# Side-chain requirements of a nanobody interface with an acyl carrier protein

The target, an acyl carrier protein from Cerasicoccus, had the sequence: MQDKLRDLVIAQLKIDPSQYSDDLGAGDIPEWDSLAHMNLIMTIEREFRITFDVADAVDLETVGDFQDALKRYSAR

The starting binder, a 122-residue nanobody (VHH), had the sequence: QVQLVESGGGSVQAGGSLRLSCAASGSIFDIFAMGWYRQAPGKQRELVAAILGDIYPLYADFVKGRFTISRDNAKNTVYLQMNSLKPEDTAVYYCKAKIIPPGGGRSLPPYWGQGTQVTVSS

Modelled complex:
């Protein structure tokens, strides 16, 4: 789960693995702009076969937020 | 430094329509998300609709297809078209935006508008 998320984030944003951390979030780097964020959410929904609730989708900002949300949805 | 100004509120009868606008101004590099929340007297503020980036709309379940959110990126403005209004839609509607300032930032604190009153009479 966390390795899959990490690989998706690095590949989708096209960043160096050294830039990846749990604290990395939307707007922290130029690669993670508003368009990239929307595309990342849709990619995660597709690859993990989930649909984020509205409240989660609006509040997801950091890698850590995505990790926590994915734990909740995988327990469903 | 960033201001959100709502407009378009008012009074209508049940079944009527209103269109809310929220314009963001100030030092803006990118708009991560914009959306609408509402708060009725004695209730907590609740999400109505949001748009991620410029094309991905999200709606609360109670909207049930009655409201449409849209965004004009050239004007940094989000709209909420509200149709088939009901008395329970009466509330102050607040615009919220998560905006990236010039030079970037580690966190995206939300910006809130002043609110615009929507009153739906039966």
């Amino acid at each position: 789960m966390q390795d899959k998320l990490r690989d998706l984030v690095i590949a989708q944003l096209k960043i160096d693995p050294s830039q990846y951390s749990d604290d990395l979030g939307a707007g922290d780097i130029p690669e993670w702009d508003s368009l990239a964020h929307m595309n990342l959410i849709m990619t995660i929904e597709r690859e993990f076969r989930i649909t984020f609730d509205v409240a989660d989708a609006v509040d997801l900002e950091t890698v850590g937020d995505f990790q926590d949300a994915l734990k909740r949805y995988s327990a469903r | 430094q960033v201001q959100l100004v709502e407009s378009g509120g008012g009074s209508v009868q049940a079944g009527g329509s209103l269109r809310l606008s929220c314009a963001a101004s100030g030092s803006i590099f990118d708009i991560f998300a914009m959306g609408w929340y509402r708060q009725a007297p004695g209730k907590q503020r609740e999400l109505v609709a949001a748009i991620l980036g410029d094309i991905y709309p999200l709606y609360a379940d109670f909207v049930k297809g009655r409201f449409t959110i849209s965004r004009d990126n050239a004007k940094n403005t989000v709209y909420l078209q509200m149709n088939s209004l009901k008395p329970e839609d009466t509330a102050v509607y607040y615009c919220k935006a998560k905006i990236i300032p010039p030079g970037g930032g580690r966190s995206l604190p939300p910006y809130w508008g002043q609110g615009t009153q929507v009153t739906v009479s039966s």

The site combined a largely hydrophobic helical face of the target, including His37, Met38, Val54, Ala57 and Val58, with loop residues such as Ala26, Gly27 and Glu61. The binder initially met the helices mainly through CDR1, CDR2 and framework Leu47, while CDR3 reached the loops. Residues are numbered sequentially along each chain, not by an antibody scheme.

All structures and binding outcomes described here were computed, and none was measured. Each variant carried substitutions in the binder and was compared with the current lead, initially the starting design.

## The flanks of the helical face

The substitution p.Leu58Trp enlarged a CDR2 residue that rested against target Val54. The variant scored level with the current lead and was not retained. Its pose could not be modelled with confidence, leaving the placement of the indole ring uncertain.

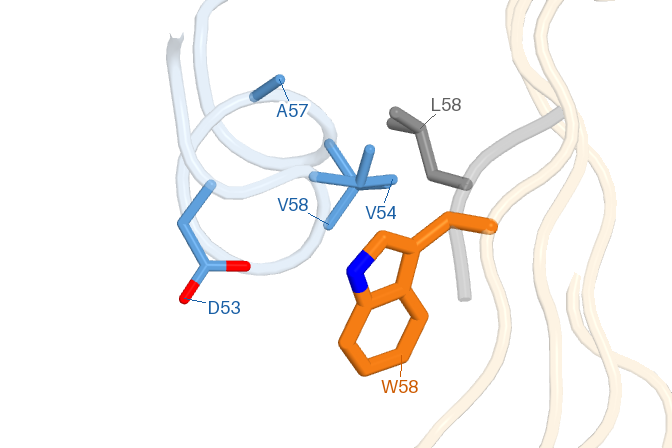
The p.Leu58Trp substitution near target Val54, Ala57 and Val58, with the old side chain gray, the new one orange and target residues blue. These views use one predicted model apiece and draw its polar contacts as dashes; the text follows the consensus of the predictions, so the two can differ.

In CDR1, p.Phe32Leu replaced an aromatic ring that lay against target Ala26 and His37. This variant scored above the starting design and became the current lead. Leucine kept both contacts and added target Ser34, while binder Arg106 gained contact with target Gly25 and Ala26, hydrogen bonding to the latter's backbone. The smaller side chain may have fitted more easily between loop and helix.

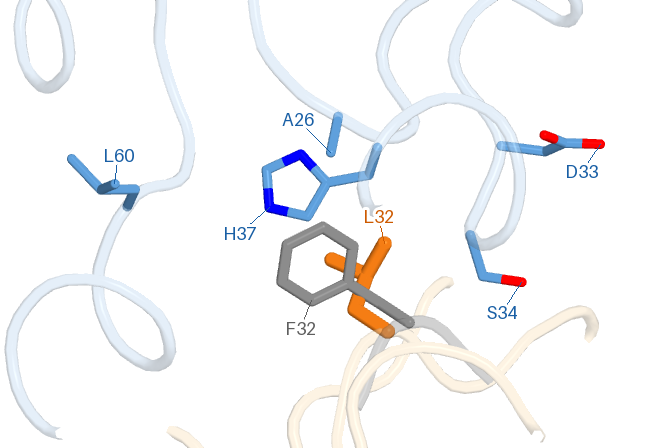
The p.Phe32Leu substitution beside target Ala26, Ser34 and His37.

The p.Gly104Ala variant added a methyl group to a CDR3 residue that grazed target Gly27. It was expected to reduce affinity and was discarded. Although new contacts formed elsewhere, the backbone hydrogen bond between binder Gly105 and target Gly27 disappeared, as did the bond from binder Arg106 to target Ala26. Glycine probably permitted a loop conformation less accessible to alanine.

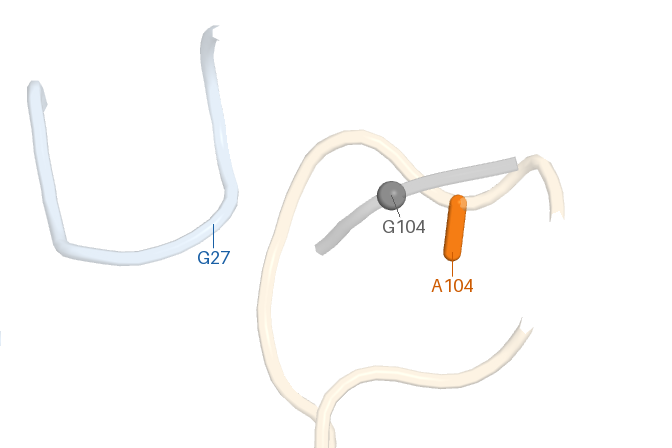
The p.Gly104Ala substitution next to target Gly27.

## CDR2 and the target helices

In p.Leu52Gly + p.Leu58Asp, the first leucine had lightly touched target Met38, Ile41, Ala57 and Val58, and the second had covered target Val54. The variant scored far below the current lead, and no reliable pose emerged. Removing one hydrophobic side chain and placing a charge beside a nonpolar surface could each have been costly, but their effects were not separable.

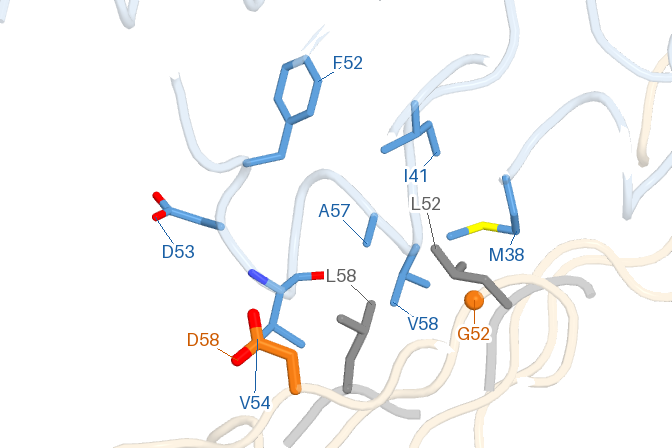
The p.Leu52Gly + p.Leu58Asp substitutions facing target Met38, Ile41, Val54, Ala57 and Val58.

The pair p.Tyr56His + p.Leu58Phe altered the residues that met target Met38 and Val54, respectively. A reduction in affinity was predicted, and neither was kept. Histidine additionally reached target Met42 and phenylalanine reached target Ala57, but binder Arg106 lost its hold on target Gly25 and Ala26. Local gains may thus have come at the expense of fit across the interface.

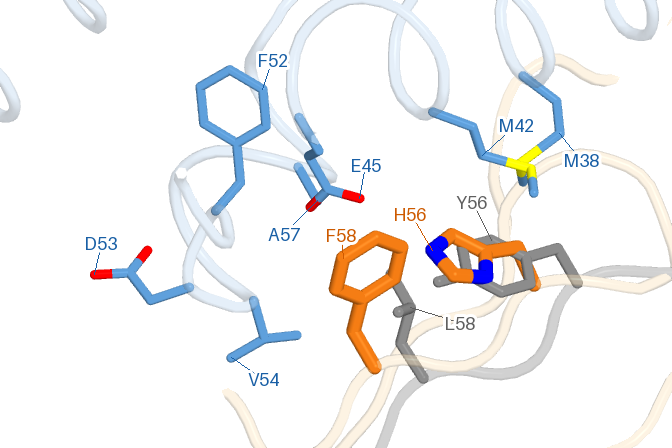
The p.Tyr56His + p.Leu58Phe substitutions near target Met38, Met42, Val54 and Ala57.

With p.Ala33Ile + p.Leu52Ile, isoleucine replaced a CDR1 alanine lacking steady target contact and the leucine that skimmed the helices. The combination was expected to enhance affinity and became the current lead. Binder Ile33 and Leu47 now met target Val58, and binder Ile52 settled against target Met38, Ile41 and Ala57. These branched side chains plausibly filled loosely occupied hydrophobic space, though neither was tested alone.

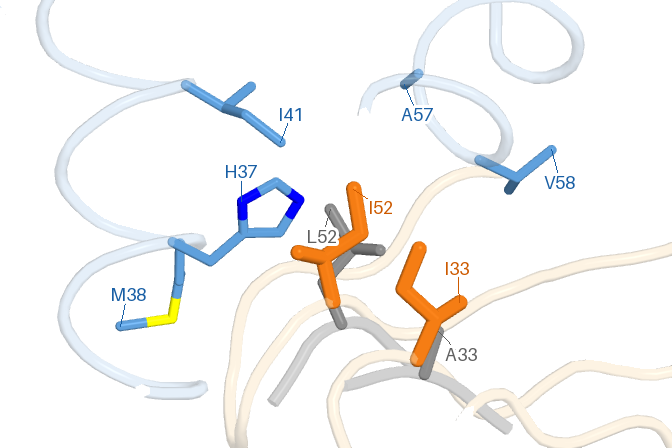
The p.Ala33Ile + p.Leu52Ile substitutions against target Met38, Ile41, Ala57 and Val58.

## The periphery of the interface

The p.Gly105Pro substitution affected the CDR3 residue whose backbone hydrogen bonded to target Gly27. The score was essentially unchanged, and the current lead stood. Proline, which has no amide hydrogen to donate, only brushed target Gly27 and Asp28. New packing of binder Lys98 on target Glu61 may have offset the lost bond.

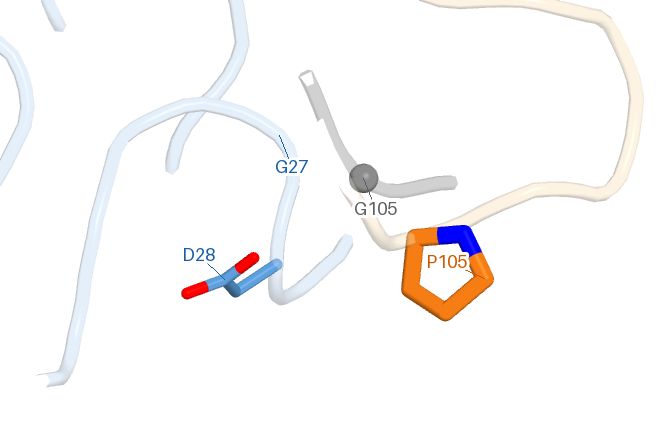
The p.Gly105Pro substitution beside target Gly27 and Asp28.

Further along CDR3, p.Pro109Gln replaced a residue with no persistent target contact. The variant scored above the current lead and succeeded it. Glutamine also stayed clear of the target, but binder Lys98 and Leu108 both packed against target Glu61, while binder Ile52 lost target Ala57. Releasing the proline's backbone constraint may have helped its neighbours reposition.

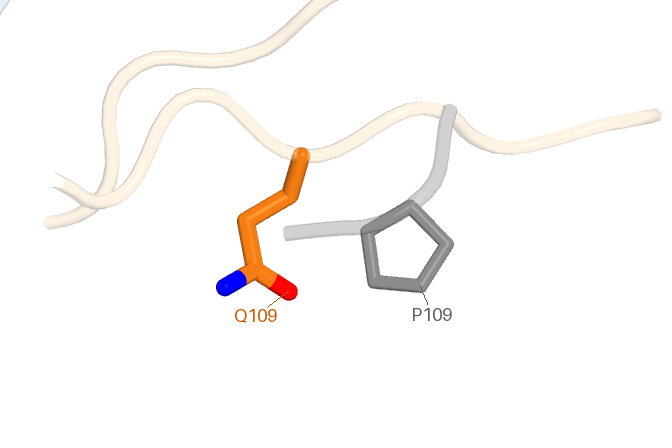
The p.Pro109Gln substitution, with the old binder laid onto the new pose and no target residue close enough to be drawn.

The p.Asp54Arg variant reversed the charge of a CDR2 residue in marginal contact with target Met38. It was expected to reduce affinity and was set aside. Arginine found no stable partner, and although binder Ile52 regained target Ala57, binder Tyr56 lost target Ile41 and Glu45, and binder Leu47 lost target Ala55. The substitution apparently disturbed the seating of CDR2, even though the target was acidic overall.

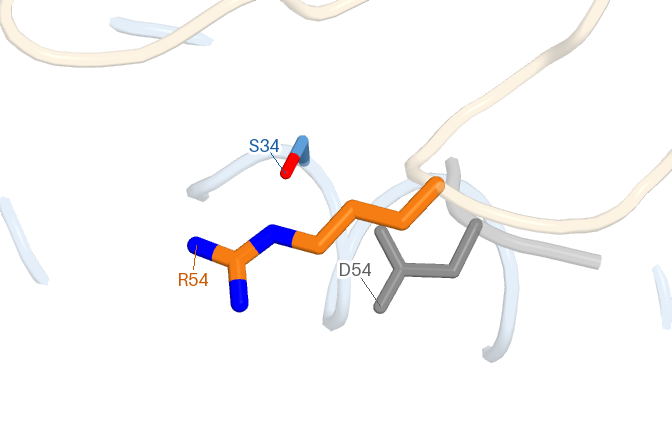
The p.Asp54Arg substitution near target Ser34.

Neither residue replaced in p.Phe29Tyr + p.Pro57Ala, in CDR1 and CDR2 respectively, had engaged the target consistently. The pair scored above the current lead and was carried forward. The new residues made no steady contact either, but binder Ile52 recovered target Ala57. An indirect effect on loop shape was possible, although the contacts explained little.

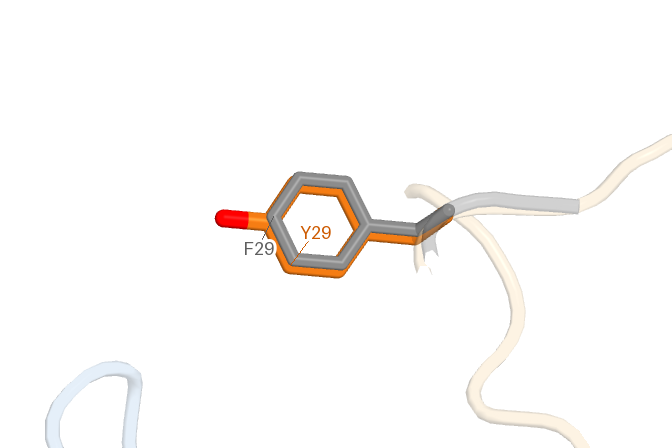
The p.Phe29Tyr substitution, with no target residue close enough to be drawn.

In p.Ile55Val + p.Ser107Lys, the isoleucine had packed against target Met38 and the serine had just reached target Asp28. Predicted affinity remained about the same, so the pair was not adopted. Valine preserved the Met38 contact, suggesting that a shorter aliphatic group sufficed, while lysine formed no lasting interaction with the target.

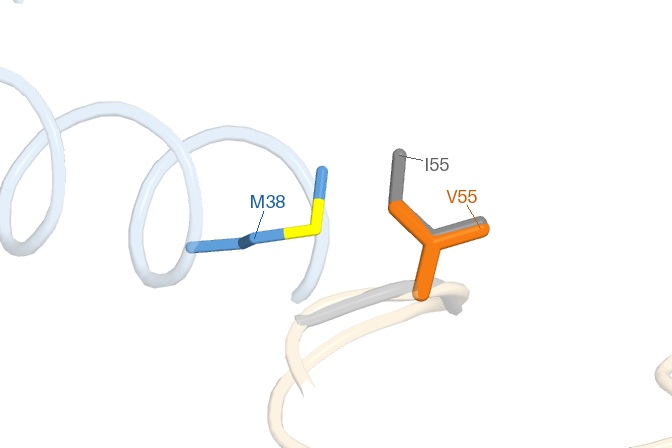
The p.Ile55Val substitution against target Met38.

The variant p.Asp54Glu + p.Pro101Leu lengthened the acidic residue at the edge of target Met38 and replaced a CDR3 proline without steady target contact. It was expected to enhance affinity and took over as the current lead. Glutamate still only grazed Met38 and leucine remained unengaged, but binder Arg106 now lay against target Pro30. A rearrangement of CDR3 may have contributed, though the gain could not be assigned to either substitution.

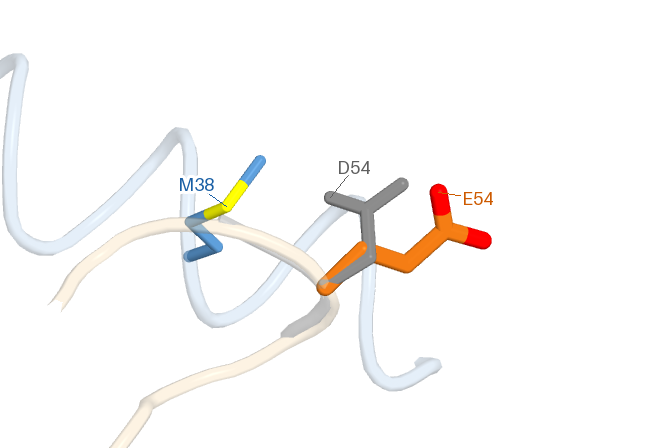
The p.Asp54Glu substitution beside target Met38.

## Close packing around Val58 and Met38

The substitutions p.Ala50Lys + p.Ser107Thr involved a CDR2 alanine lying just within reach of target Val54 and Val58, and a serine then brushing target Gly27. This variant scored far below the current lead, and its binding mode was uncertain. A long, charged lysine seemed poorly suited to the space beside the valines, but a contribution from threonine could not be excluded.

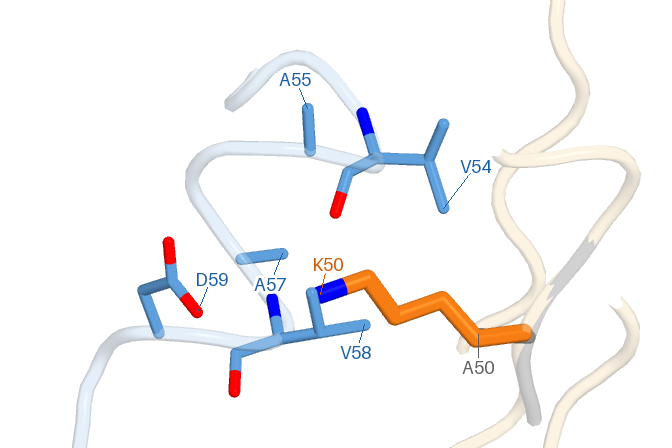
The p.Ala50Lys substitution near target Val54, Val58 and Asp59, with the variant laid onto the earlier design's pose.

In p.Ile33Leu + p.Leu108His, the original residues had packed on target Val58 and Glu61, respectively. The variant was expected to reduce affinity and was not kept. Both contacts survived, and the only loss was that of binder Arg106 with target Pro30. Altered side-chain shape may have mattered, but the contacts did not identify which substitution was responsible.

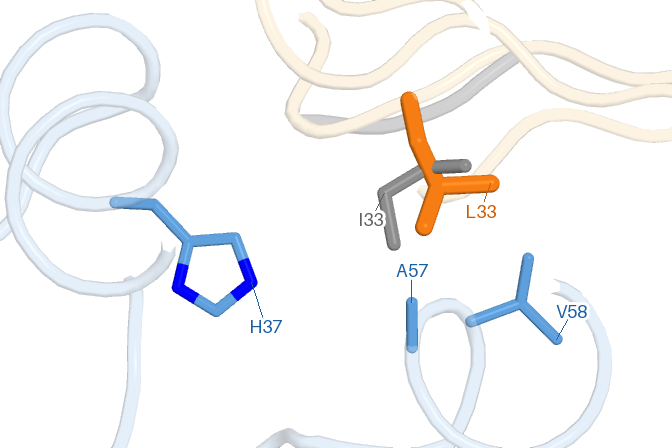
The p.Ile33Leu substitution near target His37, Ala57 and Val58.

The p.Gly53Ser + p.Ser107Thr variant changed a CDR2 glycine in slight contact with target Ser34 and Met38, together with the serine near target Gly27. It scored below the current lead. Binder Ser53 pressed on Met38 and Thr107 had no steady partner; binder Ile52 lost target Ile41 and Ala57, and binder Asp30 lost its packing on Ser34. A side chain at position 53 may have held CDR2 off the helices, although threonine again confounded the comparison.

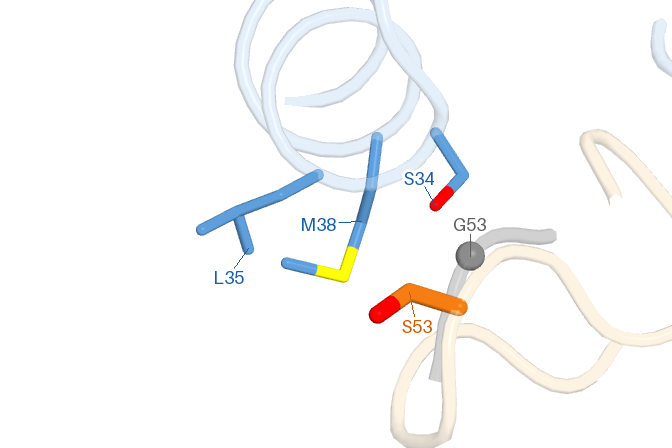
The p.Gly53Ser substitution beside target Ser34, Leu35 and Met38.

## Loop contacts and the hydrophobic face

The p.Arg106Leu substitution removed the charge from the CDR3 residue resting on target Pro30. No appreciable change in affinity was predicted, and arginine was retained. Leucine made the same contact, implying that in this background the position relied more on nonpolar packing than on charge.

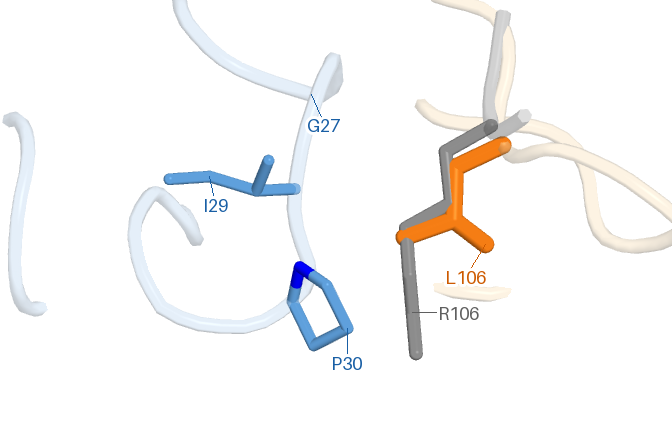
The p.Arg106Leu substitution near target Gly27, Ile29 and Pro30.

With p.Leu108Glu, an acidic residue replaced the leucine lying against target Glu61. The variant scored below the current lead. Glutamate made no steady contact, and packing was lost between binder Lys98 and Glu61 and between binder Arg106 and target Pro30, despite new CDR3 contacts with target Gly25, Gly27 and Asp33. Loss of hydrophobic surface, compounded by repulsion from Glu61, probably shifted the loop.

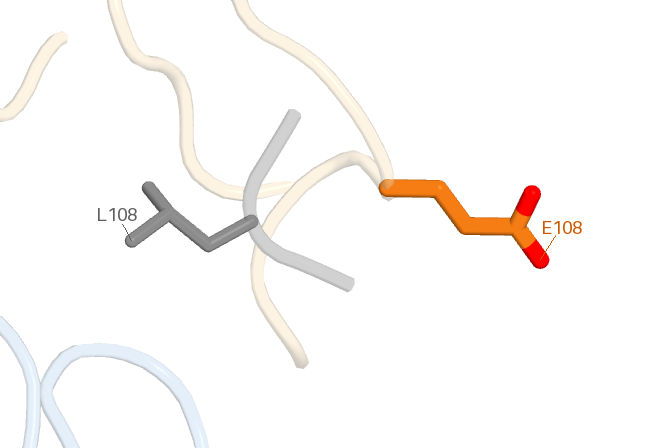
The p.Leu108Glu substitution, with the old binder laid onto the new pose and no target residue close enough to be drawn.

The pair p.Ile52Thr + p.Ile100Leu replaced one isoleucine spanning target Met38, Ile41 and Ala57 and another resting on target Gly27. It was expected to reduce affinity substantially and was discarded. Binder Leu100 kept Gly27, but Thr52 reached only Met38, and binder Leu32 lost target Ser34. The smaller, polar threonine was the likelier cause, consistent with the earlier variant bearing glycine there, although neither variant isolated the position.

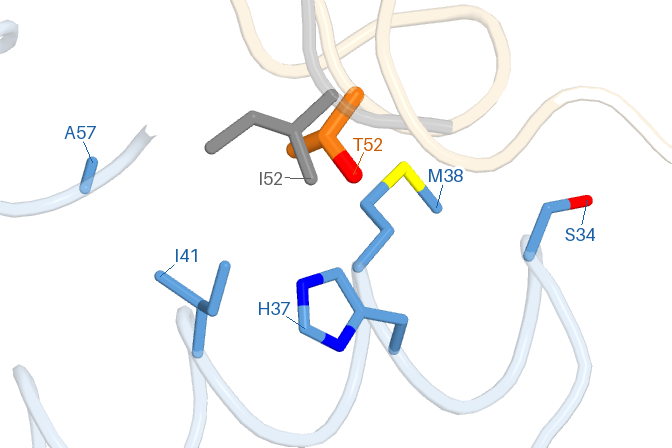
The p.Ile52Thr substitution facing target Met38, Ile41 and Ala57.

In p.Leu32Pro + p.Leu58Gly, the first leucine had contacted target Ala26, Ser34 and His37, and the second target Val54. The variant scored on a par with the current lead, which remained in place. Proline kept only Ser34 and glycine scarcely reached Val54; binder Leu47 lost target Val58, and binder Arg106 left target Pro30. Compensation may have come from binder Ile33 meeting His37, and from new backbone hydrogen bonds linking binder Arg106 and Ser107 to target Gly27 and Asp28.

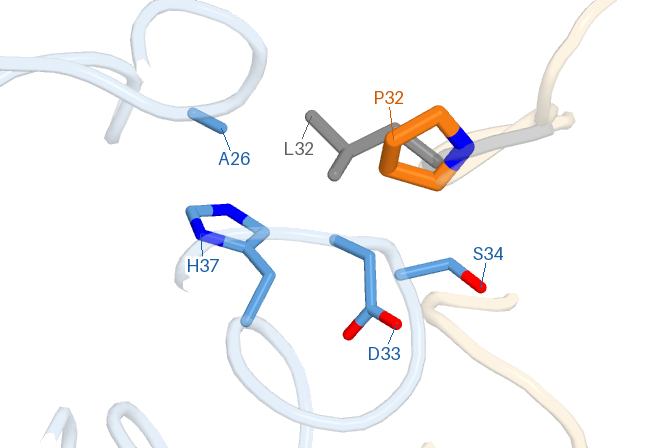
The p.Leu32Pro substitution near target Ala26, Ser34 and His37.

## The interface as a whole

The best design overall carried p.Phe29Tyr + p.Phe32Leu + p.Ala33Ile + p.Leu52Ile + p.Asp54Glu + p.Pro57Ala + p.Pro101Leu + p.Pro109Gln. It scored far above the starting design, and its interface was predicted with confidence.

Its sequence was: QVQLVESGGGSVQAGGSLRLSCAASGSIYDILIMGWYRQAPGKQRELVAAIIGEIYALYADFVKGRFTISRDNAKNTVYLQMNSLKPEDTAVYYCKAKIILPGGGRSLQPYWGQGTQVTVSS

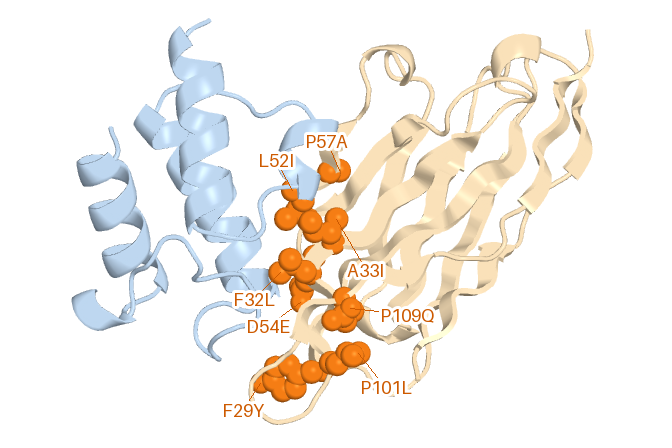
The final complex, with the target pale blue, the binder pale orange and side chains that differ from the start as orange spheres.

The predictions favored a hydrophobic core built on branched aliphatic side chains: binder Ile52 against target Met38, Ile41 and Ala57, and binder Ile33 and Leu47 against target Val58. Leucine was preferred to phenylalanine at binder position 32, beside target Ser34 and His37. Binder positions 55 and 106 accepted other side chains that preserved packing on target Met38 and Pro30, and position 58 tolerated both tryptophan and, in one pairing, glycine.

Polar contacts framed this core in the model. Binder Asp30 hydrogen bonded to target Ser34, despite the like charge of nearby target Asp33, and binder Tyr56 bonded to target Glu45 while covering Met38, Ile41 and Met42. Binder Lys98 bonded to the backbone of target Val58 and formed salt bridges with target Asp59 and Glu61, the latter also flanked by binder Leu108. Neither Asp30 nor Lys98 was varied.

Away from direct contact, the predictions favored variants replacing the binder's prolines at 57, 101 and 109, though only the last was tested alone. They disfavored alanine in place of binder Gly104, arginine at 54 and glutamate at 108. Evidence from paired substitutions also argued against enlarging binder Ala50 or Gly53, and against a small or polar residue at 52, where the target's helices appeared to require a closely fitted hydrophobic side chain.